# Side-chain changes in a minibinder against a lamprey thioredoxin domain protein

The target was thioredoxin domain-containing protein 12-like from Petromyzon marinus: MRGAVLLFLLLGLLAASEARKKRSKGDGFGEHIDWVPTLETALEKAKASGKPIMLVLHKDWCPRCQDLKPQISGSTKIYRMSGDFVMVQTEEDPQGDQFALDGHYAPRILFLHPNGQVMKEVYNKSAHQYKYYYSLSKQIEESMDKAKELAYREL

The starting binder had 69 residues in three helices: MTLEELAREFARLWDDHTDGPIPLEEMERFLALARAILAGDVEVAREYLREVRRFVRRREERRRREARQ

The site included the target's leucine-rich N-terminal helix (Leu6 to Ser17), its Lys59 to Arg64 segment, and loops bearing Asp93, His104 to Ala106, and His128 to Tyr133. All structures and outcomes here were computed, not measured. Each variant was made from the best design so far, the incumbent, and compared with it. Changed residues belong to the binder, and their contact partners to the target.

1. Leu24Asp replaced a leucine packed against target Lys59, Asp93 and His104 to Ala106, and Arg62Glu an arginine against Gln129. Computed binding was far weaker. Asp24 kept only its His104 contacts and sat near target Asp93, suggesting both lost packing and charge repulsion. Glu62 merely grazed Gln129.

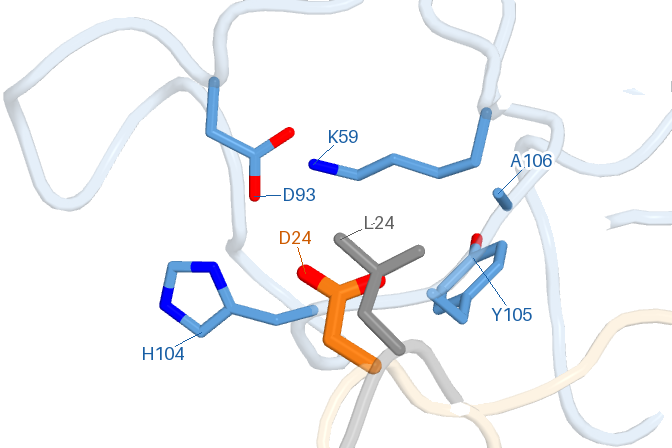
Leu24Asp, with the old side chain gray, the new one orange, and target Lys59, Asp93 and His104 to Ala106 blue. Here and below, any dashes link polar atoms that lie close in one sampled model; the text goes by what most predictions agree on, which may be fewer bonds.

2. Pro21Lys changed a loop proline resting on target Tyr130 and Tyr133, and Glu66Tyr a residue without a steady partner. The predicted result was a large loss in affinity. No reliable pose emerged, so contacts could not explain it.

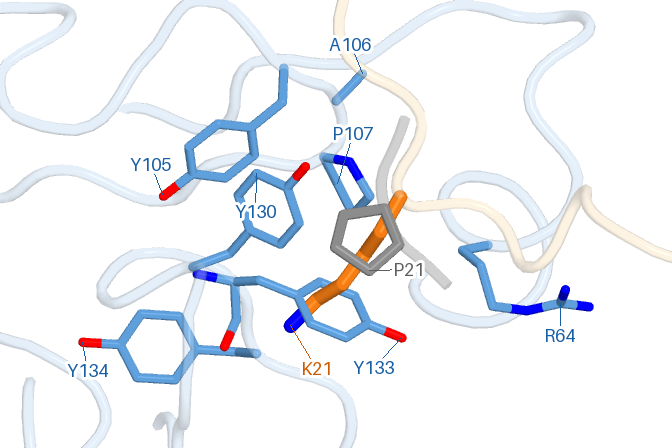
Pro21Lys, overlaid on the incumbent's pose, near target Tyr105, Tyr130 and Tyr133.

3. Pro23Phe altered a loop residue brushing target His104, Tyr105 and Tyr130, while Leu38Phe altered a contact with Leu10, Leu11 and Leu14. In short, much worse binding was expected. The binder could not be placed with confidence; perhaps one of the rings was too bulky.

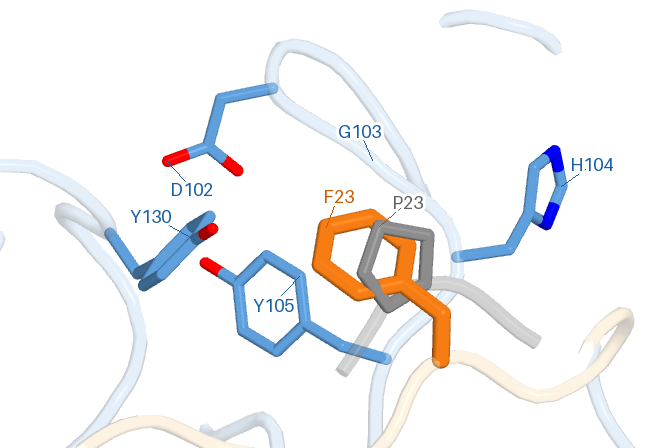
Pro23Phe beside target His104, Tyr105 and Tyr130.

4. Leu38Gln replaced the same helix 2 leucine, and Arg62Tyr the arginine on target Gln129. These swaps were predicted to leave an about equally good binder, and were not kept. Tyr62 still lay on Gln129. Gln38 held only target Leu14, a loss possibly offset by binder Leu31 reaching Leu13.

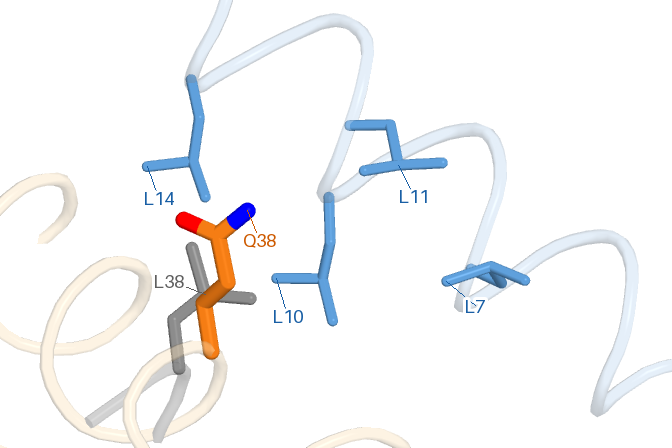
Leu38Gln among target Leu7, Leu10, Leu11 and Leu14.

5. Asp19Lys changed a residue grazing target Arg64, and Leu24Tyr the leucine among Lys59, Asp93 and His104 to Ala106. Binding was computed to be tighter, and this variant became the incumbent. Tyr24 kept the old contacts, added target Trp61, and hydrogen-bonded to Asp93 and Arg108. Lys19 stayed peripheral, so the likelier cause was a hydroxyl-tipped ring suiting a partly polar pocket.

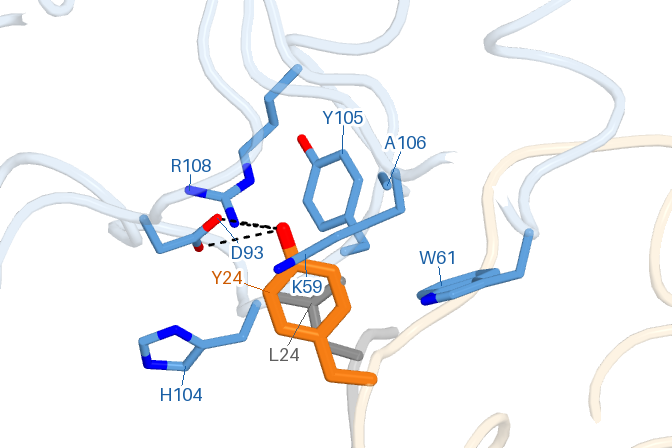
Leu24Tyr with target Lys59, Trp61, Asp93 and Arg108.

6. In helix 1, Arg8Glu replaced a contact with target Leu6, and Trp14Phe one spanning Leu13 and Pro63. The prediction read as a loss in affinity. Glu8 only skimmed target Met1 and Arg2, while Phe14 had no steady partner, probably because its smaller ring fell short.

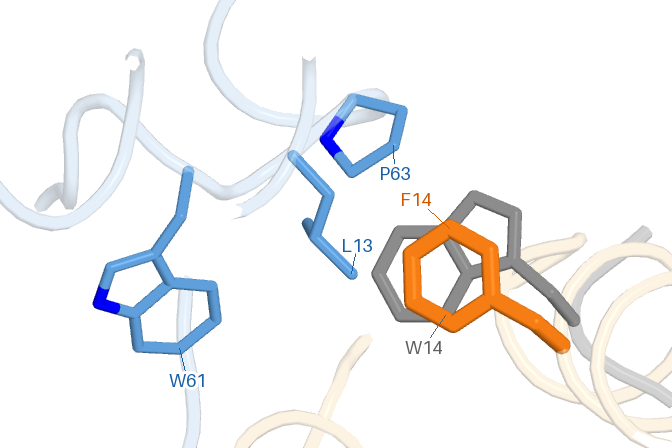
Trp14Phe near target Leu13, Trp61 and Pro63.

7. Phe10Trp enlarged a ring lying on target Leu10 and Leu13, and Tyr24Trp the ring bonded to Asp93 and Arg108. The short version was far worse predicted binding. The pose shifted, Trp10 moved to target Leu9, and Trp24 lost Trp61 and both side-chain hydrogen bonds. Either larger ring may have disturbed the fit.

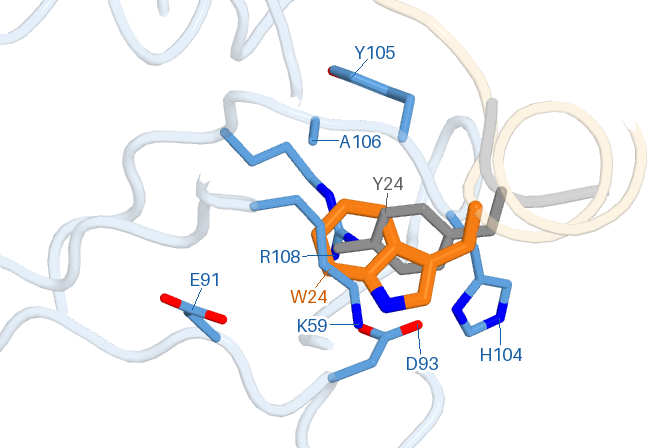
Tyr24Trp with target Lys59, Asp93, His104 and Arg108.

8. Tyr24Phe removed the hydroxyl serving target Asp93 and Arg108, and Leu38Phe replaced a leucine on the target's N-terminal helix. Together they left a much weaker predicted binder. No dependable pose was found. The missing hydroxyl was a suspect, but so was Phe38, shared with variant 3.

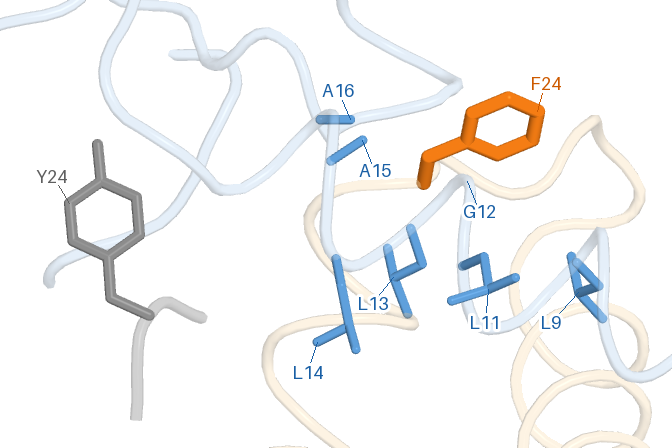
Tyr24Phe, overlaid on the incumbent's pose, with target Leu9 and Leu11 to Ala16.

9. In helix 3, Arg62Asn replaced a hydrogen-bond partner of target Gln129, and Glu66Tyr a residue now resting on His128. Computed binding was essentially unaltered, and the incumbent stayed. Asn62 hardly reached Gln129, while Tyr66 lay against both residues. This tolerance pointed to Pro21Lys as the likelier problem in variant 2.

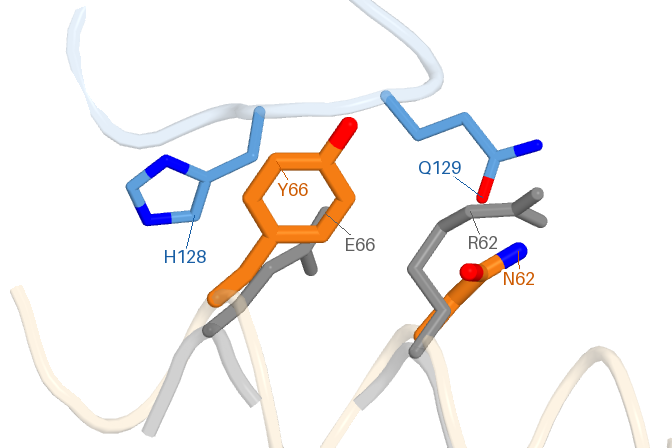
Glu66Tyr and Arg62Asn beside target His128 and Gln129.

10. Lys19Glu reversed a charge at the fringe of target Arg64 and Tyr133, and Tyr24Trp replaced the pocket tyrosine. The modelled outcome was a large drop in affinity. Glu19 remained marginal. Trp24 again lacked the Trp61 contact and the bonds to Asp93 and Arg108, and neighbouring binder Ile22 and Pro23 lost packing, suggesting a poor fit for the indole.

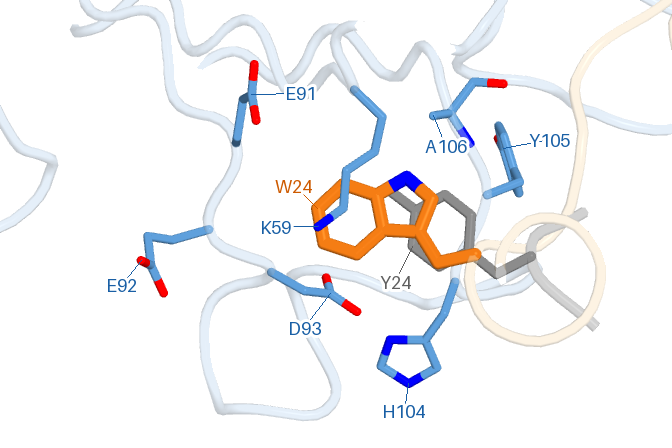
Tyr24Trp among target Lys59, Glu91 to Asp93 and His104 to Ala106.

11. Pro23Leu changed a proline packed on target Tyr105 and Tyr130, and Arg62Glu the arginine bonded to Gln129. Put briefly, better binding was predicted, and both changes were carried forward. Leu23 kept Tyr105, Glu62 made only glancing contacts, and binder Arg59 gained a hydrogen bond to target Tyr130. Either change might have enabled that bond. Glu62's presence here also implicated Asp24 in variant 1.

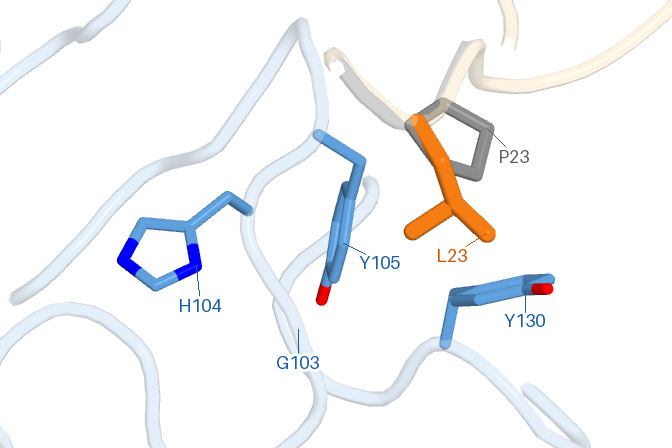
Pro23Leu near target His104, Tyr105 and Tyr130.

12. Gly20Gln changed a loop glycine just touching target Arg64 and Tyr133, and Glu62Arg a residue skimming Gln129 and Tyr130. The swaps were expected to weaken the binder. Arg62 regained packing on Gln129, but binder Arg59 left Tyr130 and binder Ile22 lost its backbone hydrogen bond to Ala106. The loop may have needed glycine's conformational freedom.

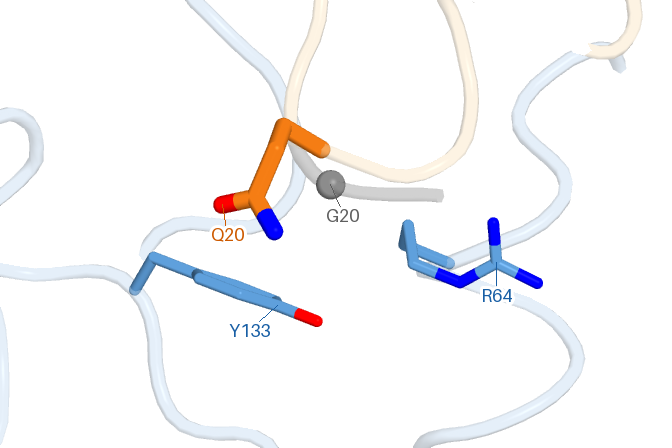
Gly20Gln with target Arg64 and Tyr133.

13. Arg8Ile replaced a residue by now only brushing target Leu6, and Phe10Leu the ring on Leu10 and Leu13. Binding was computed to be far weaker. Ile8 grazed target Met1, the new leucine met target Phe8 instead, and binder Arg59 lost its Tyr130 bond. Losing the ring's grip on the leucines plausibly contributed.

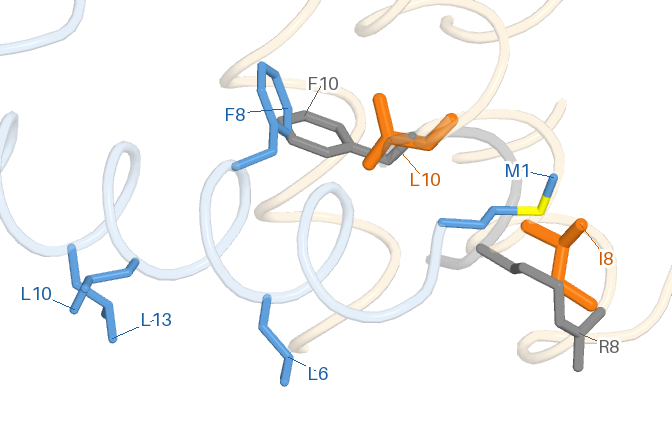
Phe10Leu and Arg8Ile with target Met1, Leu6, Phe8, Leu10 and Leu13.

14. Lys19Trp and Glu62His changed two light contacts, the first with target Arg64 and Tyr133, the second with Gln129 and Tyr130. The reading was a predicted loss in affinity. Trp19 gained nothing. His62 hydrogen-bonded to Gln129, but binder Arg59 lost its bond to Tyr130, possibly an unfavorable trade.

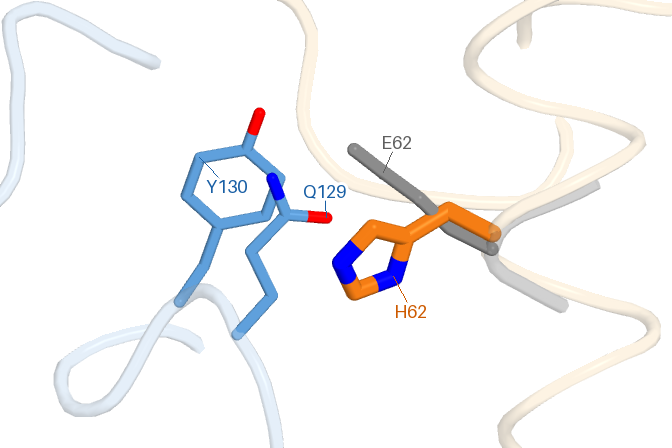
Glu62His beside target Gln129 and Tyr130.

15. Leu23Val shortened a side chain on target Tyr105, and Tyr24Trp replaced the partner of Trp61, Asp93 and Arg108. In brief, predicted binding was much worse. Val23 touched Tyr105 and Tyr130. Trp24 bonded to Asp93 this time but still missed Trp61 and Arg108. Three large losses with different companion changes made this tryptophan the probable cause.

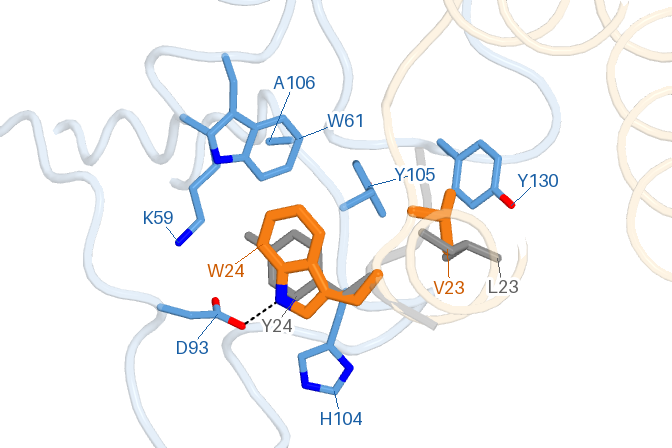
Tyr24Trp and Leu23Val with target Trp61, Asp93, Tyr105 and Tyr130.

16. Asp16Glu lengthened a helix 1 residue with no steady partner, and Thr18Ser trimmed one that rested on target Pro63 and made a backbone hydrogen bond to Arg64. The swaps left a stronger predicted binder, which became the incumbent. Both positions interacted as before, though binder Ala34 gained packing on target Leu10. The local contacts did not explain the gain.

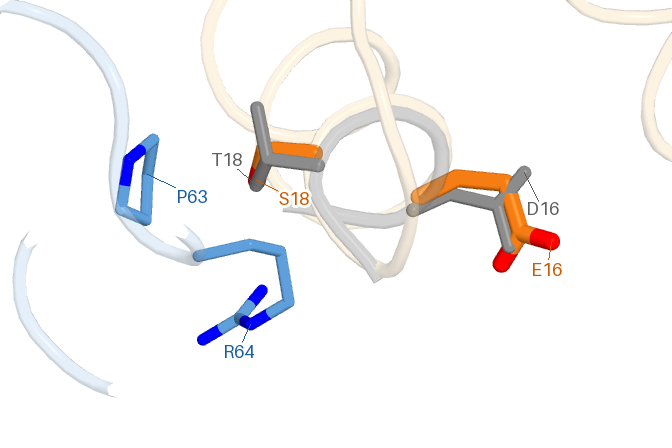
Thr18Ser and Asp16Glu with target Pro63 and Arg64.

17. Trp14Leu replaced the ring bridging target Leu13 and Pro63, and Leu38Met a leucine on Leu10 and Leu11. Computed binding fell sharply. The new leucine found no steady partner, Met38 kept only target Leu10, and binder Phe10 lost Leu10 and Leu13. As in variant 6, a smaller residue at position 14 seemed unable to span the gap.

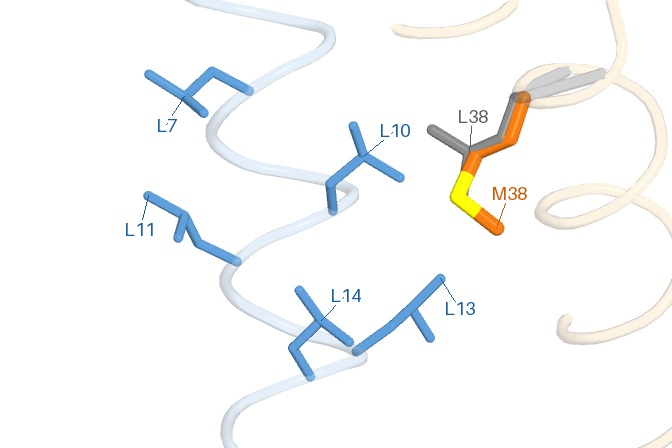
Leu38Met among target Leu7, Leu10, Leu11, Leu13 and Leu14.

The best design was variant 16, predicted to bind far better than the start and modelled with a confident interface. It carried Asp16Glu, Thr18Ser, Asp19Lys, Pro23Leu, Leu24Tyr and Arg62Glu: MTLEELAREFARLWDEHSKGPILYEEMERFLALARAILAGDVEVAREYLREVRRFVRRREEERRREARQ

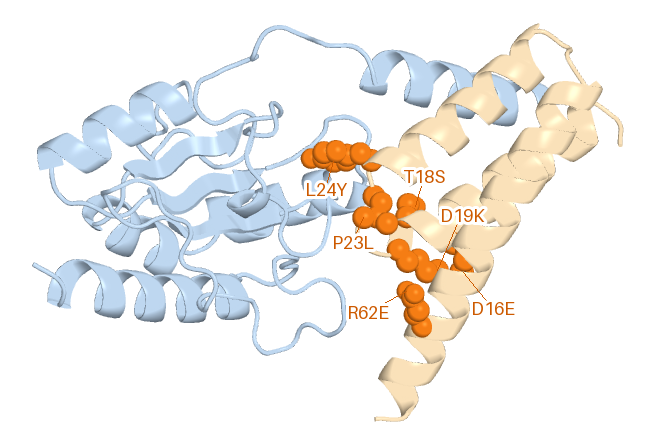
The final complex, with the target pale blue, the binder pale orange and side chains differing from the start as orange spheres.

Overall, the predictions favored tyrosine at binder position 24, where it packed against target Trp61 and hydrogen-bonded to Asp93 and Arg108. They favored a preceding loop with Gly20, Pro21 against the target's tyrosines, and Ile22 bonded through its backbone to Ala106. Along the target's leucine-rich helix, they preferred aromatic Phe10 and Trp14 on the binder, with Leu38 alongside, although glutamine was tolerated there. Leu23 with Glu62, and Glu16 with Ser18, were favored as pairs, and binder Arg59's bond to target Tyr130 appeared worth preserving.

The predictions argued against aspartate or tryptophan at 24, resizing Phe10, shrinking Trp14 and placing phenylalanine at 38. Added contact with target Gln129 brought no evident benefit. Because every variant carried two changes, these single-position preferences remained inferences.